# Side-chain swaps in a minibinder for an archaeal PH domain-containing protein

The target is a PH domain-containing protein from Archaea.

Target sequence: MSLEDELTEEIKKWATKLDDALSTAKARKDRGDKMLLNIRAYRKDSGHFLECGDLIRSFECLIWAWALLEVGKELGYLEA

Starting binder: SSPEERKRERWIAALEEILRVFDFIEDLYKLDIAQAGGERRRSPKRHLAAVEGLMAFLEAAKAEAEA

Predicted complex (target, then binder):
Amino acid sequence: MSLEDELTEEIKKWATKLDDALSTAKARKDRGDKMLLNIRAYRKDSGHFLECGDLIRSFECLIWAWALLEVGKELGYLEA
Amino acid sequence: SSPEERKRERWIAALEEILRVFDFIEDLYKLDIAQAGGERRRSPKRHLAAVEGLMAFLEAAKAEAEA
């Protein structure tokens, strides 16, 4: 299996993981609302980069979104 | 264990998982830059620098949580 195939599989795995978490995510306060908007923007950008064939940027966007989600939960602005 | 201790442990675990994935992304950018010969592909160098900066921040956050 090529590195590109492996990376594509990781992108699918993390996109599913993120989509599942976002399906039940709830924001608290204005800060949580803004954080959730940013997370959703990164998720959308990941799809854009995937369509353009930029697999590394696509993957990075998913991990940025996931990191923001975890930070939001730690700080009490997000529930997921 | 206490609720606060369990939350701290989950936070540390989350940071470790995120750092592992960013470490892999860092390696991918390094490989991409090496294969392209460097100078001509400035976008991967910018992304590499951003990833390394975030990883340093997350490692500091993890260290603080462990103290």
């Amino acid at each position: 299996m090529s590195l590109e195939d492996e990376l594509t599989e990781e992108i699918k795995k993390w996109a599913t993981k993120l989509d599942d978490a976002l399906s039940t995510a709830k924001a608290r306060k204005d800060r949580g609302d803004k954080m959730l908007l940013n997370i959703r923007a990164y998720r959308k950008d990941s799809g854009h980069f995937l369509e353009c064939g930029d697999l590394i940027r696509s993957f990075e966007c998913l991990i940025w979104a996931w990191a923001l989600l975890e930070v939001g939960k730690e700080l009490g602005y997000l529930e997921a | 264990s206490s609720p606060e201790e369990r939350k701290r442990e989950r936070w540390i675990a989350a940071l470790e998982e995120i750092l592992r994935v960013f470490d892999f992304i860092e390696d991918l950018y390094k490989l991409d830059i090496a294969q392209a010969g460097g100078e001509r592909r400035r976008s991967p160098k910018r992304h590499l620098a951003a990833v390394e900066g975030l990883m340093a921040f997350l490692e500091a956050a993890k260290a603080e949580a462990e103290a």

All structures here are computed rather than measured, so every effect on binding is a prediction too.

## 1. Val21Ala

Q: What does Val21Ala, in the binder's first helix, do?

A: Computed binding goes up sharply, and the swap is kept. The starting binder has no reliable placement on the target, whereas this candidate settles with Ala21 against target Ile63. Alanine favors helices more than valine does, which may help.

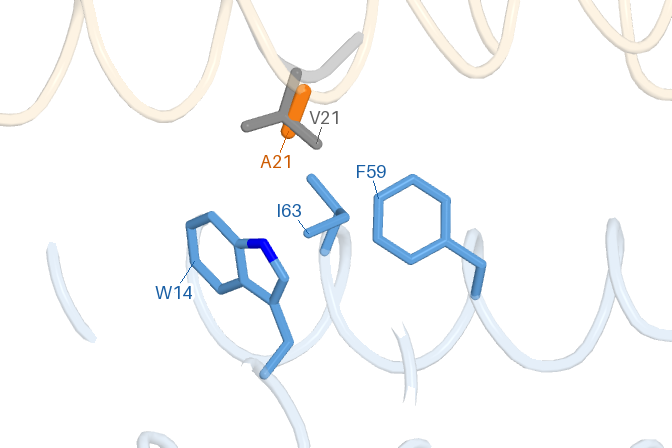
Val21Ala with target Trp14, Phe59 and Ile63; close-ups show the old side chain gray, the new one orange and target residues blue. Throughout, dashed lines are the polar contacts of just the one model drawn; some don't hold up in repeat predictions, and the text doesn't count them.

## 2. Ala21Tyr

Q: How does Ala21Tyr fare at the same position?

A: It brings a large predicted loss, so Ala21 stays. Alanine rests on target Ile63, but with tyrosine the binder cannot be placed reliably, leaving no contacts to explain why.

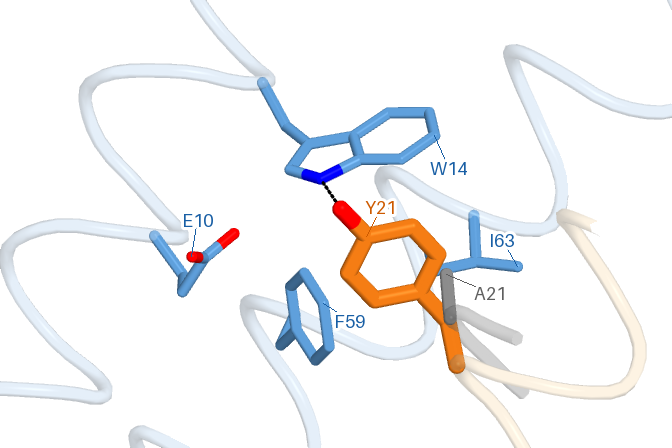
Ala21Tyr with target Glu10, Trp14, Phe59 and Ile63.

## 3. Phe22Tyr

Q: What happens when Phe22Tyr adds a hydroxyl to the next binder residue?

A: Computed binding goes far down, and Phe22 is retained. Phenylalanine lies against target Ile63 and Trp64, while tyrosine keeps only Ile63. Binder Asp32 and Val51 also lose their packing on target Ile56 and Glu60, respectively. A polar hydroxyl may be hard to accommodate in this hydrophobic patch.

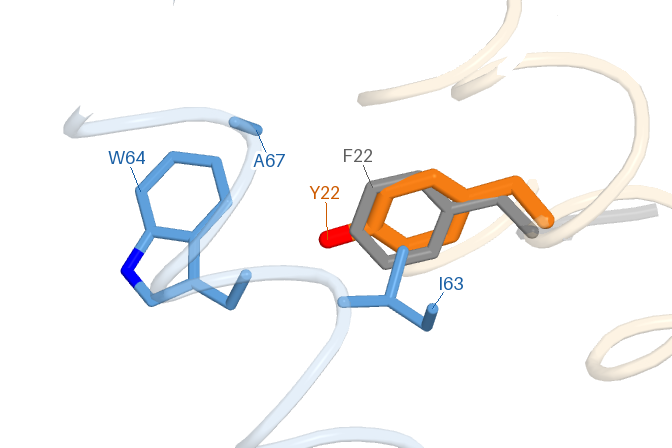
Phe22Tyr beside target Ile63, Trp64 and Ala67.

## 4. Ile25Phe

Q: What follows from Ile25Phe, a turn further along?

A: The predicted loss is large, and the swap is dropped. Ile25 nestles among target Phe59, Glu60 and Ile63, whereas the phenylalanine candidate has no dependable bound arrangement. The rigid ring probably fits this space poorly.

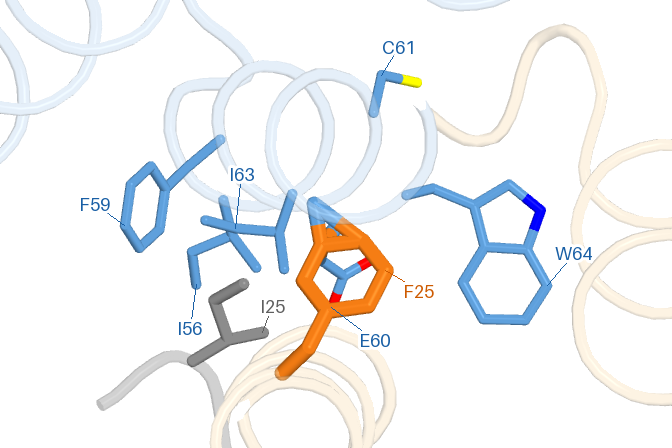
Ile25Phe with target Ile56, Phe59, Glu60, Cys61, Ile63 and Trp64.

## 5. Lys7Arg

Q: How does Lys7Arg, early in the first helix, compare?

A: Computed binding goes up, and Arg7 is carried forward. Lysine only grazes target Glu74; arginine forms a salt bridge with it and a hydrogen bond to its backbone. The charge is unchanged, so arginine's reach and extra hydrogen-bond donors likely matter.

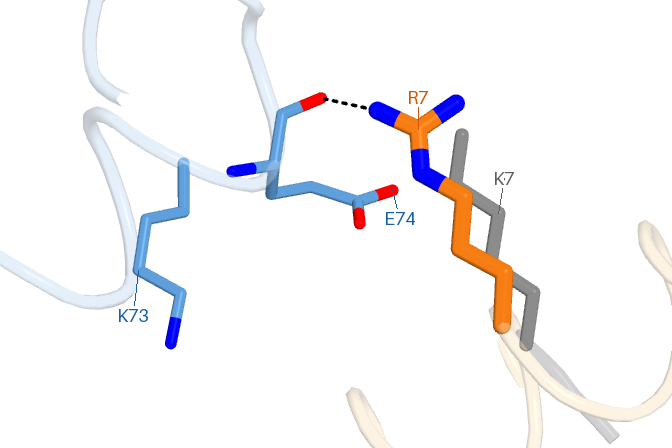
Lys7Arg near target Lys73 and Glu74.

## 6. Ala14Lys

Q: What does Ala14Lys do, two turns along?

A: A large predicted loss results, so Ala14 remains. Both side chains contact target Glu70, and lysine adds a salt bridge to it. However, lysine also sits near positively charged target Lys73, and binder Arg7 loses its hydrogen bond to the target Glu74 backbone. These costs appear to outweigh the new bridge.

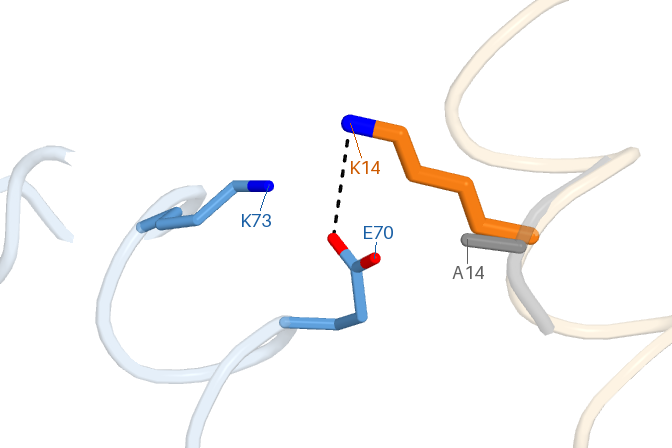
Ala14Lys with target Glu70 and Lys73.

## 7. Asp32Glu

Q: What comes of Asp32Glu, late in the first helix?

A: It gives a predicted gain and joins the best design so far. Aspartate leans on target Ile56, while glutamate, one carbon longer, makes a salt bridge with target Arg57. Other new contacts may contribute: binder Tyr29 meets target Arg57, binder His47 hydrogen-bonds to target Glu60, and binder Ala50 meets target Trp64.

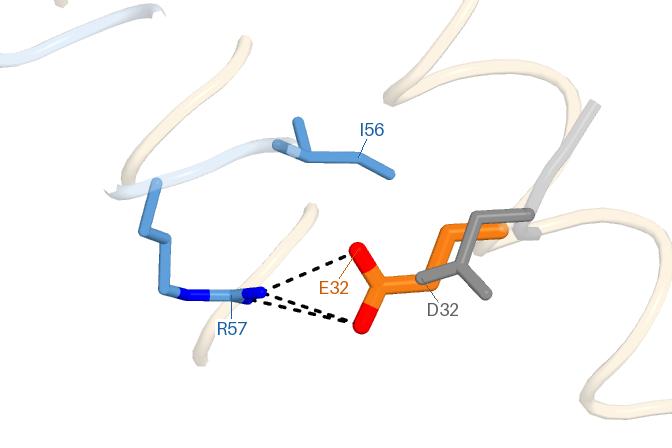
Asp32Glu beside target Ile56 and Arg57.

## 8. Asp27Phe

Q: What if Asp27Phe trades a first-helix acid for an aromatic ring?

A: Computed binding is about level, and Asp27 stays. Aspartate has no lasting contact with the target, while phenylalanine reaches target Leu3. An added hydrophobic contact need not improve a design.

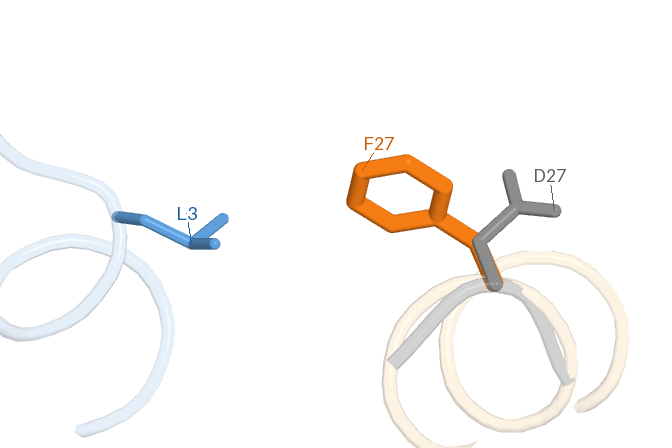
Asp27Phe with target Leu3.

## 9. Ala50Phe

Q: How does Ala50Phe fare in the binder's second helix?

A: Computed binding goes down steeply, and the candidate is set aside. Alanine sits against target Trp64; phenylalanine loses that contact and merely brushes target Glu60. Binder Glu32 gains packing on target Ile56, but binder Val51 loses it on target Glu60. The ring may be too bulky here.

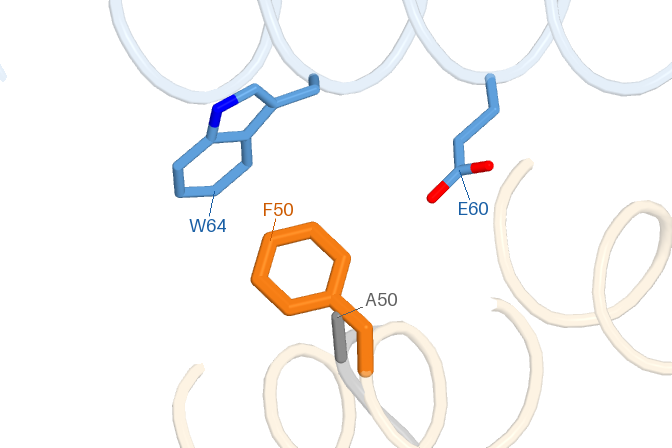
Ala50Phe near target Glu60 and Trp64.

## 10. Ala50Leu

Q: What does Ala50Leu do at that position?

A: There is a predicted loss, so Ala50 is kept. Leucine only skims target Trp64, where alanine packs against it. Both larger replacements fare worse, suggesting that a small residue lets this helix lie close.

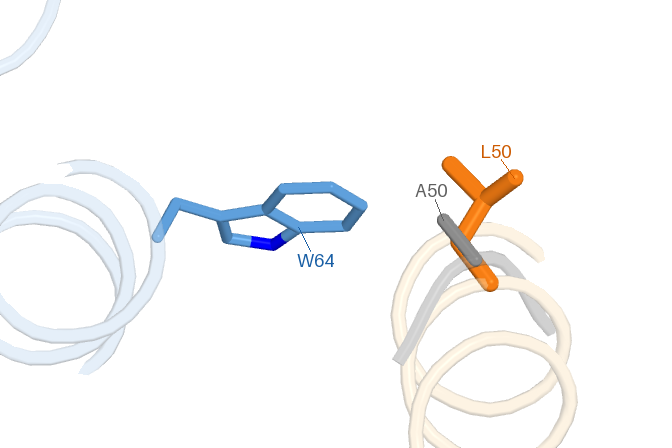
Ala50Leu with target Trp64.

## 11. Phe57Met

Q: What is the effect of Phe57Met, later in the second helix?

A: Computed binding goes down, and Phe57 remains. Its light touch on target Val71 disappears with methionine. Binder Ala50 also leaves target Trp64, although binder Glu32 picks up target Ile56. The ring may help position the second helix.

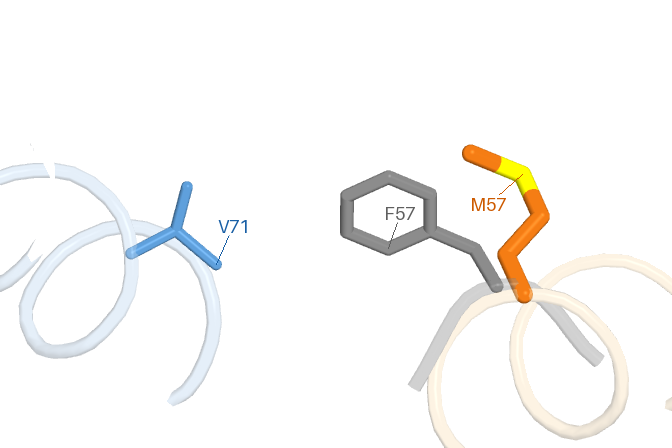
Phe57Met with target Val71.

## 12. Phe22Ile

Q: How does Phe22Ile compare, back in the first helix?

A: Predicted binding hardly changes, so Phe22 stays. Phenylalanine's packing on target Ile63 and Trp64 shrinks to a glancing contact with Ile63. Binder Ala50 loses target Trp64, while binder Leu54 gains target Ala67, perhaps compensating. Given the tyrosine result, staying nonpolar seems more important here than being aromatic.

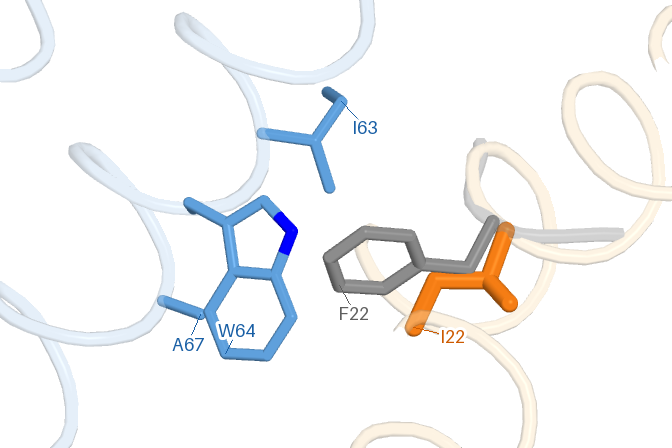
Phe22Ile beside target Ile63, Trp64 and Ala67.

## 13. Pro44Ala

Q: What happens with Pro44Ala in the second helix?

A: The result is a predicted gain, and Ala44 is adopted. Both residues scarcely reach target Arg57. Binder Glu32 gains packing on target Ile56, but target Arg57 loses a hydrogen bond with binder His47 and now has the like charge of binder Arg40 nearby. These contacts do not clearly explain the result; removing proline may steady the helix.

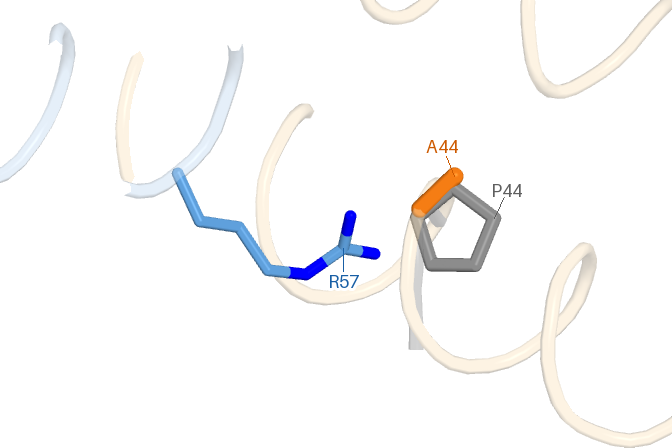
Pro44Ala near target Arg57.

## 14. Glu32Thr

Q: What does Glu32Thr do in the first helix?

A: Computed binding goes down heavily, so Glu32 is retained. Glutamate rests on target Ile56 and pairs with target Arg57, whereas short, neutral threonine just grazes Ile56. Binder Tyr29 also loses its packing on target Arg57 and Glu60. Target Arg57 regains its hydrogen bond with binder His47 and is clear of binder Arg40, but that apparently cannot compensate.

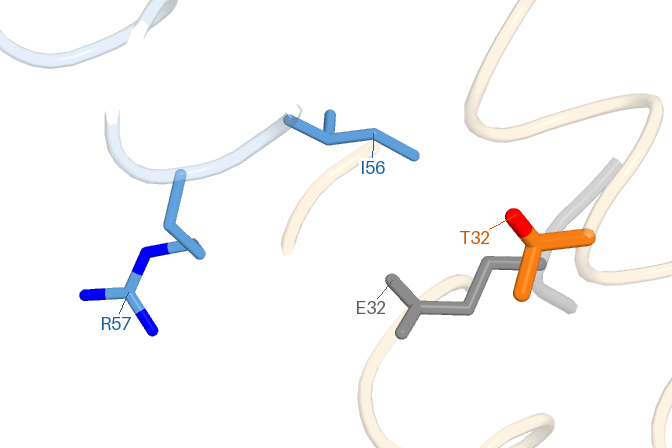
Glu32Thr with target Ile56 and Arg57.

## 15. Ala21Trp

Q: How does Ala21Trp fare in the middle of the first helix?

A: Computed binding stays about the same, and Ala21 remains. Tryptophan keeps target Ile63 and adds target Glu10, Trp14 and Phe59. Meanwhile, binder Glu17 loses its salt bridge with target Lys17, and binder Leu28 leaves target Leu3 and Leu7, so the changes may cancel. Size alone therefore cannot explain the valine and tyrosine results, though those candidates also lack the later swaps.

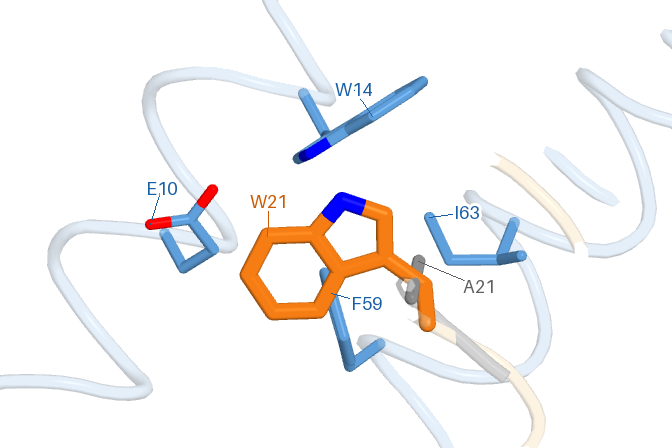
Ala21Trp with target Glu10, Trp14, Phe59 and Ile63.

## 16. His47Arg

Q: What comes of His47Arg in the second helix?

A: There is no clear predicted gain or loss, and His47 stays. Histidine lies against target Arg57 and hydrogen-bonds to target Glu60. Arginine replaces both contacts with a salt bridge to Glu60, seemingly an even exchange.

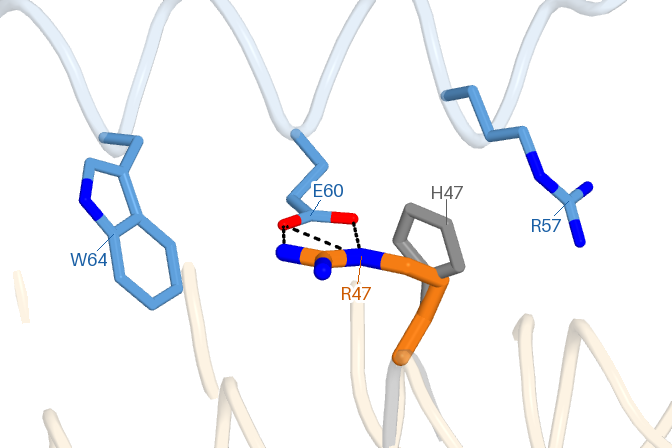
His47Arg near target Arg57, Glu60 and Trp64.

## What the predictions favor

The best design overall carries Lys7Arg, Val21Ala, Asp32Glu and Pro44Ala, with a confidently modelled interface and a large predicted gain over the start.

Final binder: SSPEERRRERWIAALEEILRAFDFIEDLYKLEIAQAGGERRRSAKRHLAAVEGLMAFLEAAKAEAEA

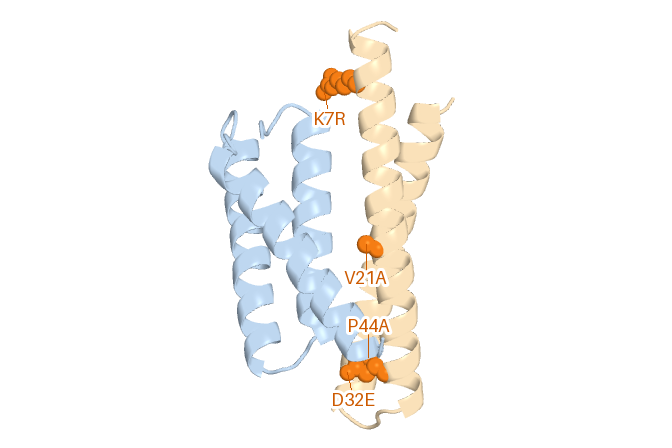
The final complex, with the target pale blue, the binder pale orange and side chains that differ from the start as orange spheres.

The predictions favor a nonpolar center, with binder Ala21, Phe22 and Ile25 gathered around target Ile63. Tryptophan is tolerated at binder position 21 and isoleucine at 22. On the second helix, they favor small Ala50 against target Trp64, alanine over proline at 44, and phenylalanine over methionine at 57.

On either side of that center, long charged side chains are preferred: binder Arg7 for target Glu74, and binder Glu32 for target Arg57. Binder Trp11, Ile18, Phe24, Leu28 and Tyr29 also line the interface, though no swap tests them.

The binder residues to avoid, by these predictions, are valine or tyrosine at 21, tyrosine at 22, phenylalanine at 25, threonine at 32, bulky side chains at 50, and lysine at 14, where its charge approaches target Lys73.